The binder covers a mostly helical patch on a nucleotidyltransferase domain-containing protein from the TACK group of archaea, where nonpolar side chains lie among charged ones. Structures and outcomes alike are computed estimates of the interface, with no experiment behind them.

The target sequence: MRREAEEAVKKLLEALSRVINVEEAFIFGSSVKGDWLKESDVDLVVISRDFEKMPFIKRLDLIEEIQWKQRIKPHIEVFPYTPRELREKLEASAVIRDASRYWRRVQKVKPSG

The starting binder, a nanobody: QVQLQESGGGLVQPGGSLRLSCAASGFTVSDYYMSWVRQAPGEGREWVSTIFGNDGLKYYADSVKGRFTIARDNVKNTLYLLMDSLKSDDTAVYYCARIDLGWDGLSYWGQGTQVTVSS

Backbone model:
Amino acid sequence: MRREAEEAVKKLLEALSRVINVEEAFIFGSSVKGDWLKESDVDLVVISRDFEKMPFIKRLDLIEEIQWKQRIKPHIEVFPYTPRELREKLEASAVIRDASRYWRRVQKVKPSG
Amino acid sequence: QVQLQESGGGLVQPGGSLRLSCAASGFTVSDYYMSWVRQAPGEGREWVSTIFGNDGLKYYADSVKGRFTIARDNVKNTLYLLMDSLKSDDTAVYYCARIDLGWDGLSYWGQGTQVTVSS
């Protein structure tokens, strides 16, 4: 399960990197309590400055298109933020700050072409 | 049948400008994620820029941001890359691509056009 989740995340990030800059990504388990972590086998924070001009619903649509087209399993619950948005959430929420101690950075994968 | 044909490359001095064109047939460019990708000698392919099909949002690699502009002409079904303030590091073969976000990551590519920035 953990290796399948890492493979799924790498596929998602590789595809996303073909169309925008992906700056950072963090994977974490469903054992962390909180609204944005609660009902997913795999949780992923994706950070890109390019999300600044992309409405939040468009970020989700792009990511779900990738997951659907690549038949990604297990399904990934993605939290697509700009660096500023992540900083603001960490500053505003002790729950998110506490959860962030268990995040694992995903090594950036070069897009294959 | 999907086809992409790049043109407009050439030799230019540092600081110069070029406009690359990509004539597309077999599909409508405004329906797809369309990208420019470049490859310098002895290196892997590097993503340069993408224009999103439906809303026309444009994104650029950090290395070209502020100097390059992606554009499209839906009447001519043509993608463009307007390149300003060219540097020697921009020397590469430039490819137009229709990006498939699907399972194997395959995209349709043209044959490329050479851009050489040299004094």

Residues are numbered sequentially along each chain, not by an antibody scheme. Each design is made from, and compared with, the best one so far, called the template.

## Design 1

Should W103->E, in CDR3, be considered a gain-of-binding mutation? No, it is predicted to lose binding. The tryptophan only grazes target K11, K69, Q70 and R71. Glutamate might seem suited to such basic neighbours, but the variant cannot be placed reliably, and those light contacts do not explain why.

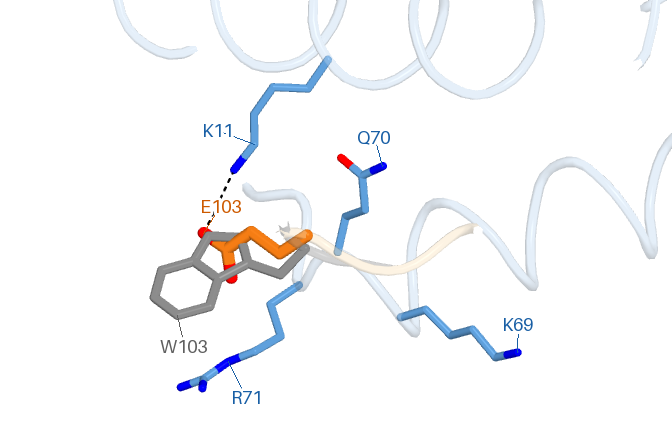
W103->E near target K11, K69, Q70 and R71, with the old side chain gray, the new one orange and target residues blue. Here and below, any dashes link polar atoms that lie close in one sampled model; a bond that most other predictions lack is treated as absent in the text.

## Design 2

How should T50->N, in CDR2, rank against the template? Below it in predicted binding. Threonine rests against target V19, while the asparagine variant has no dependable pose. A more polar, unbranched-at-the-base side chain may fit poorly beside that valine.

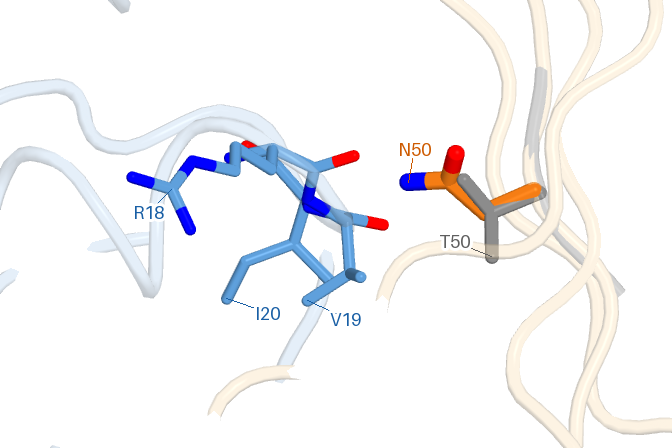
T50->N laid onto the earlier pose, beside target R18, V19 and I20.

## Design 3

What would you expect from D100->R in CDR3? Expect weaker binding, likely. The aspartate's backbone hydrogen-bonds to target R18. With arginine the binder's placement is uncertain, so repulsion from this basic region is only a possible reason.

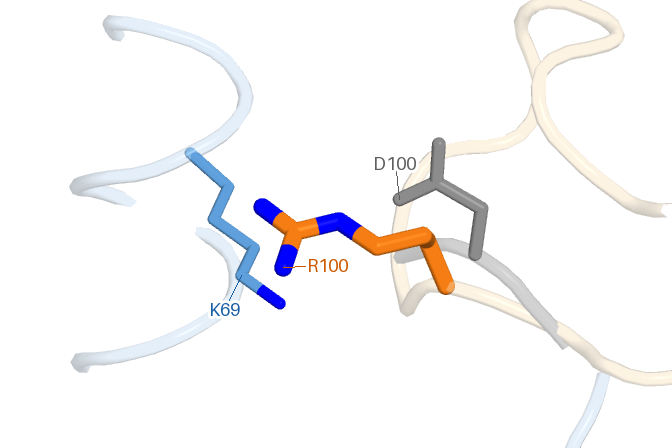
D100->R laid onto the earlier pose, with target K69.

## Design 4

Does L101->F, in CDR3, count as a gain? Yes, it gains predicted binding and becomes the template. Leucine lies against target E65 and I66; phenylalanine also reaches A15, V19, L62 and K69. Binder F52 picks up target I20, and binder I99 picks up V19. The broader nonpolar packing apparently outweighs the lost hydrogen bonds from the binder's backbone to target Q70 and R18.

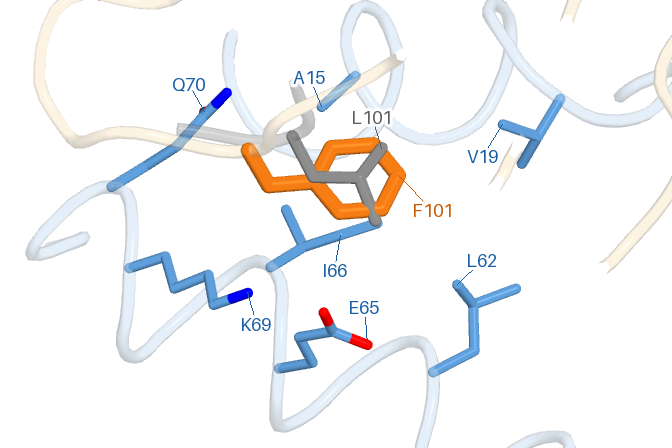
L101->F among target A15, V19, L62, E65, I66 and K69.

## Design 5

Where should F101->W/G105->S, both in CDR3, rank? Below the template, by prediction. Tryptophan gains a backbone hydrogen bond to target Q70 but loses L62, and binder F52 leaves target I20. Serine gives up glycine's backbone hydrogen bond to target R18. Either mutation could be responsible.

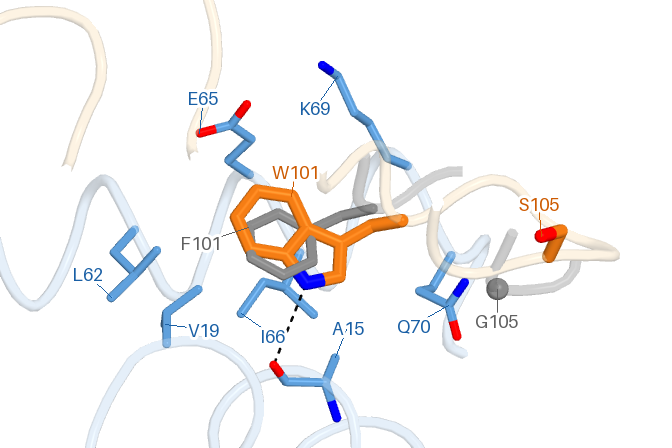
F101->W/G105->S with target V19, L62, I66 and Q70.

## Design 6

What should happen with S107->D in CDR3? Expect stronger binding, probably, and this design becomes the template. Serine merely brushes target R18, whereas aspartate forms a salt bridge with it, the likely source of the gain. Elsewhere, binder F52 adds target K58, and binder F101 loses target E65.

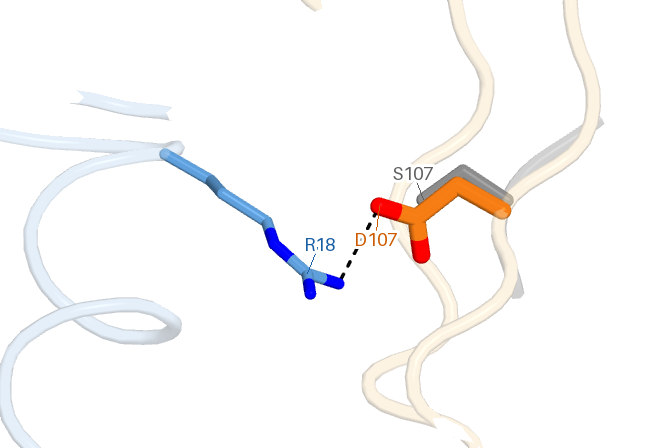
S107->D beside target R18.

## Design 7

Is L57->F/F101->L, spanning CDR2 and CDR3, a gain-of-binding variant? No, predicted binding falls sharply. In the template, L57 leans on target K58 and F101 fills the nonpolar patch around target V19, L62 and I66. No trustworthy pose emerges for the variant. Leucine has already fared worse at 101, though L57->F may add to the loss.

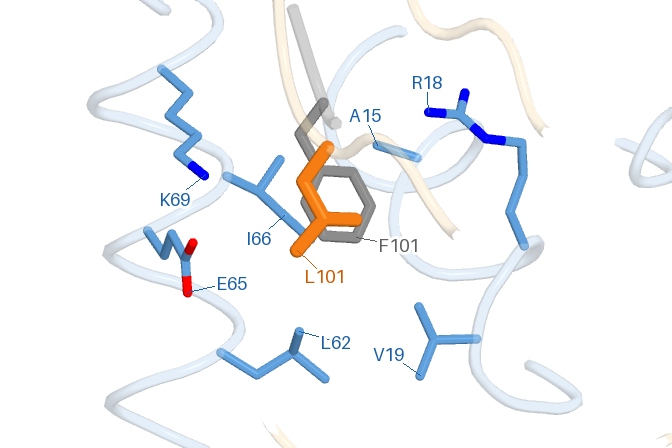
F101->L among target A15, V19, L62 and I66.

## Design 8

How does I99->Y/F101->Q, in CDR3, compare with the template? It ranks far below in modelled binding. Both original side chains touch target V19, and I99 also meets target R18. Polar groups may suit this spot poorly, but the variant's pose is unresolved and neither mutation is isolated.

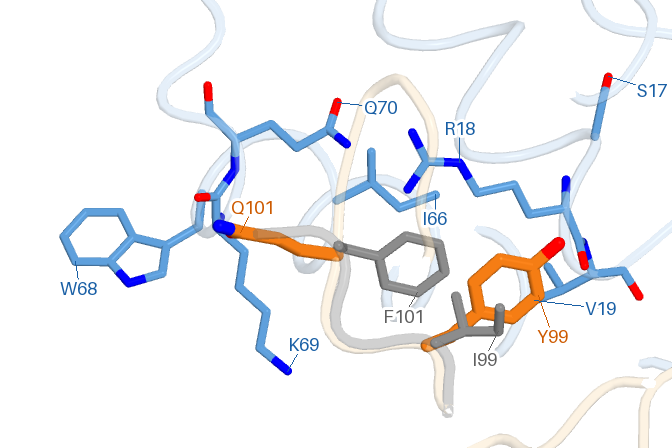
I99->Y/F101->Q laid onto the earlier pose, near target R18, V19 and I66.

## Design 9

What would you expect of G53->P/L57->S in CDR2? Expect stronger binding, and both mutations join the template. Serine hydrogen-bonds to target K58, where leucine only packed. Position 53 makes no lasting target contact either way, though proline may stiffen the loop. The credit cannot be divided between them.

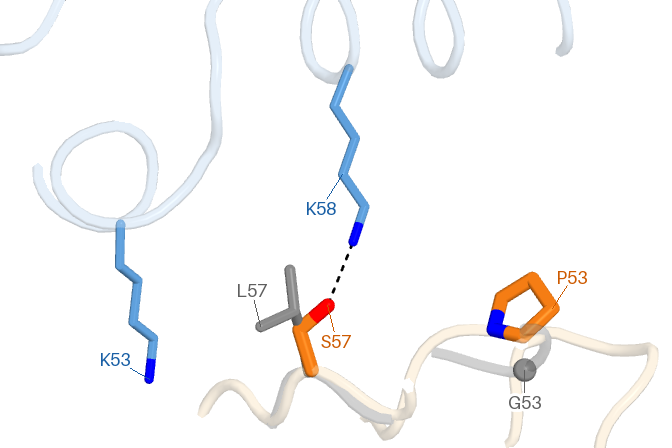
G53->P/L57->S near target K53 and K58.

## Design 10

Should Y59->H, in CDR2, be counted as a gain? No, it loses predicted binding. Tyrosine spans target I20, D50 and M54. Histidine hydrogen-bonds to D50 but leaves the other two, suggesting that nonpolar coverage matters more here. Binder D62 also loses its salt bridge to target R49, and binder F52 its contact with target K58.

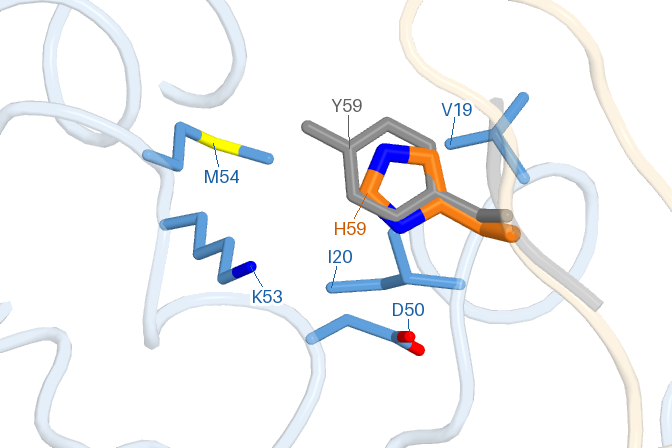
Y59->H beside target I20, D50 and M54.

## Design 11

Where does F101->L/G102->K, in CDR3, stand against the template? Far below it in predicted binding. Leucine reaches target A15, E65 and I66 but misses V19, L62 and K69. Lysine, like glycine, only skims target K69 and Q70. The lost packing is a plausible cause, although the lysine may contribute.

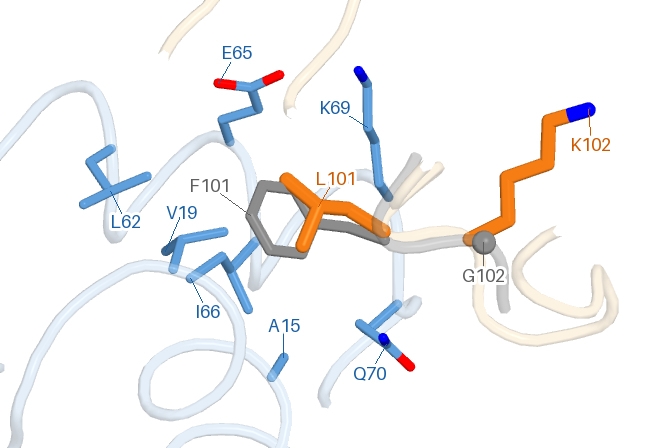
F101->L/G102->K with target V19, L62, I66, K69 and Q70.

## Design 12

What is I99->F, in CDR3, likely to do? Expect weaker binding. Phenylalanine stays against target R18 but loses isoleucine's contact with V19. A branched aliphatic side chain seems to fit this space better than a flat ring.

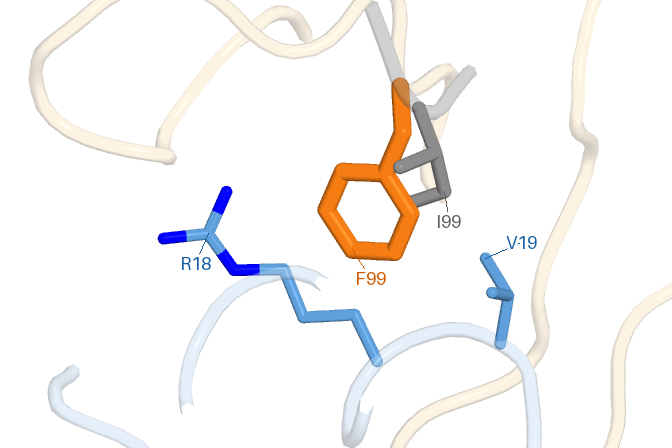
I99->F beside target R18 and V19.

## Design 13

Does F52->S/F101->V, across CDR2 and CDR3, gain binding? No, the predicted loss is large. Binder F52 covers target V19, I20, M54, K58 and L62, sharing V19 and L62 with binder F101. Shrinking both rings probably strips out much of the nonpolar core, and the variant has no convincing placement.

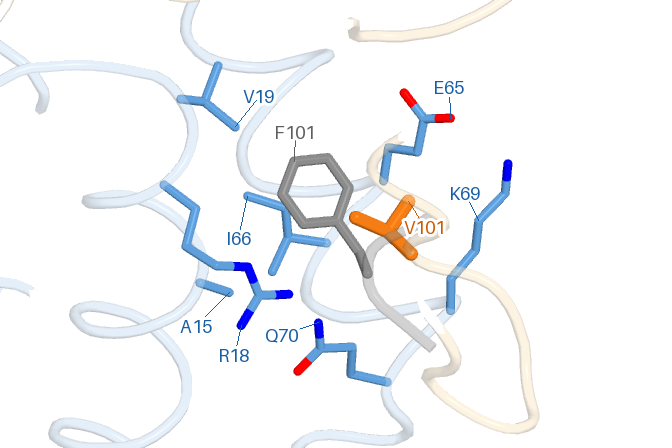
F101->V near target A15, V19 and I66.

## Design 14

How should K58->E, in the binder's CDR2, be ranked? Level with the template in predicted binding, so it is not kept. The lysine scarcely meets target K53. Glutamate hydrogen-bonds to that residue through its backbone, with no salt bridge, which may be why reversing the charge matters little.

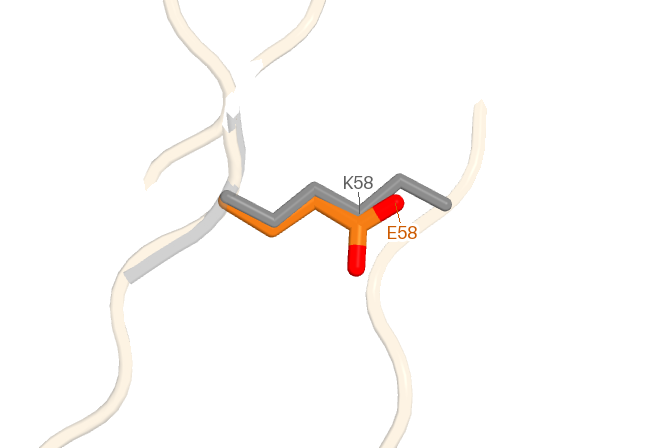
The binder's K58->E, with no target residue close enough to draw.

## Design 15

What would you anticipate from F101->G/G105->S in CDR3? Expect much weaker binding. Glycine removes the ring from the target's nonpolar patch, while serine replaces a glycine in faint contact with target R18. The missing ring is the likelier cause, but the pose is uncertain and the mutations come together.

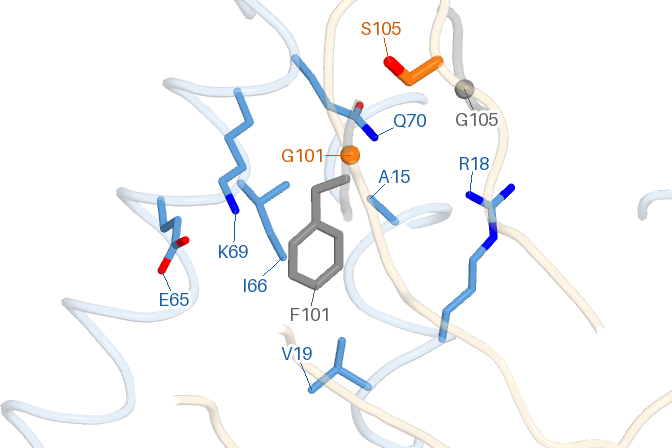
F101->G/G105->S near target A15, R18, V19 and I66.

## Design 16

Is Y33->F, in CDR1, a gain-of-binding mutation? No, predicted binding is neutral, and tyrosine stays. Both rings sit against target V19 and L62. Removing the hydroxyl costs a hydrogen bond to target E65, which apparently contributes little.

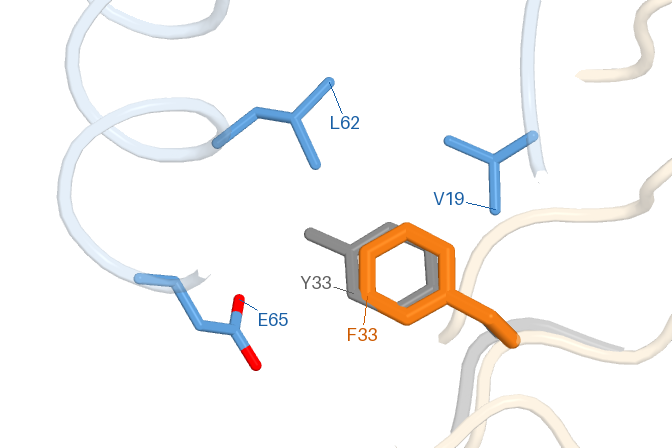
Y33->F beside target V19, L62 and E65.

## Design 17

Where would you rank D107->R in CDR3? Below the template in computed binding. The salt bridge to target R18 disappears, and arginine finds no stable partner, as one might expect of like charges. Binder W103 also loses its backbone hydrogen bond to target K69 and its packing on Q70, although binder F101 regains target E65.

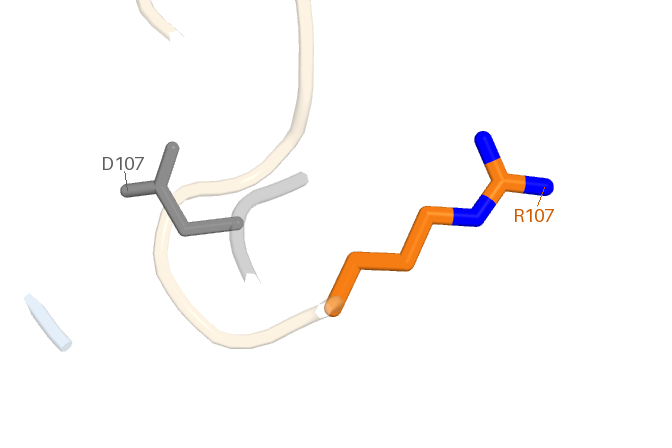
D107->R, with the old binder laid onto the new pose and no target residue close enough to draw.

## Design 18

What should follow from T50->V/F101->Y, in CDR2 and CDR3? Expect far weaker binding. Valine lacks the hydroxyl that, in this template, bonds to the backbone of target R18, while tyrosine adds a hydroxyl to a ring in largely nonpolar surroundings. Either could hurt, and there is no reliable pose to consult.

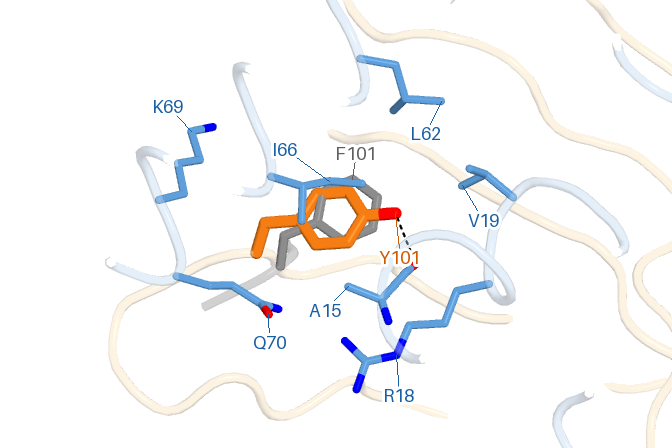
F101->Y among target A15, V19, L62 and I66.

## Design 19

Should F101->S, in CDR3, be considered a gain? No, it loses a great deal of predicted binding. Serine keeps target I66 and K69 but loses A15, V19 and L62, and binder W103 slips off target R71. Because this mutation comes alone, it shows directly how much the prediction depends on the ring.

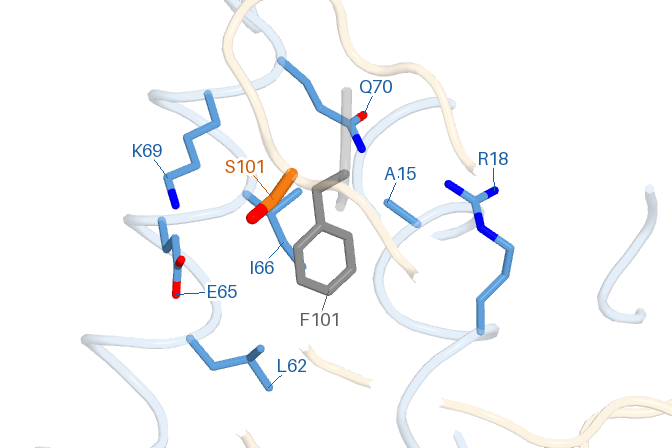
F101->S near target A15, L62, I66 and K69.

## The best design and what the target wants

Design 9 is the best overall. It carries G53->P/L57->S/L101->F/S107->D, ranks far above the start in predicted binding, and has a confidently modelled interface.

Its sequence: QVQLQESGGGLVQPGGSLRLSCAASGFTVSDYYMSWVRQAPGEGREWVSTIFPNDGSKYYADSVKGRFTIARDNVKNTLYLLMDSLKSDDTAVYYCARIDFGWDGLDYWGQGTQVTVSS

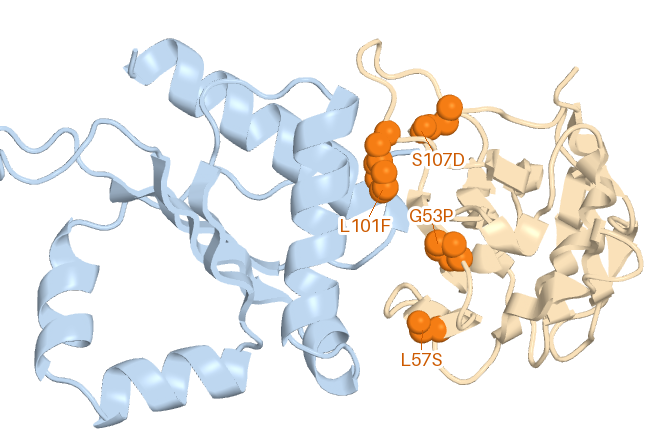
The whole final complex, with the target pale blue, the binder pale orange and side chains that differ from the start as orange spheres.

The predictions favor a nonpolar core around target V19, L62 and I66. The binder supplies it with phenylalanine at 101, isoleucine at 99 and either tyrosine or phenylalanine at 33, while tyrosine at 59 extends the cover to target I20 and M54. Binder F52 and framework W47 also pack broadly, though neither is tested alone.

Around that core, they favor aspartate at binder position 107 to pair with target R18, and keeping binder T50, D100 and W103. Proline at 53 and serine at 57 are favored as a pair.

They disfavor shrinking binder F101, or placing a ring at 99, histidine at 59, asparagine at 50, glutamate at 103 or arginine at 100 or 107. Larger rings at 101 also fare worse, but appear only alongside other mutations. On this surface, trading nonpolar packing in the core for a hydrogen bond is predicted to be a poor exchange.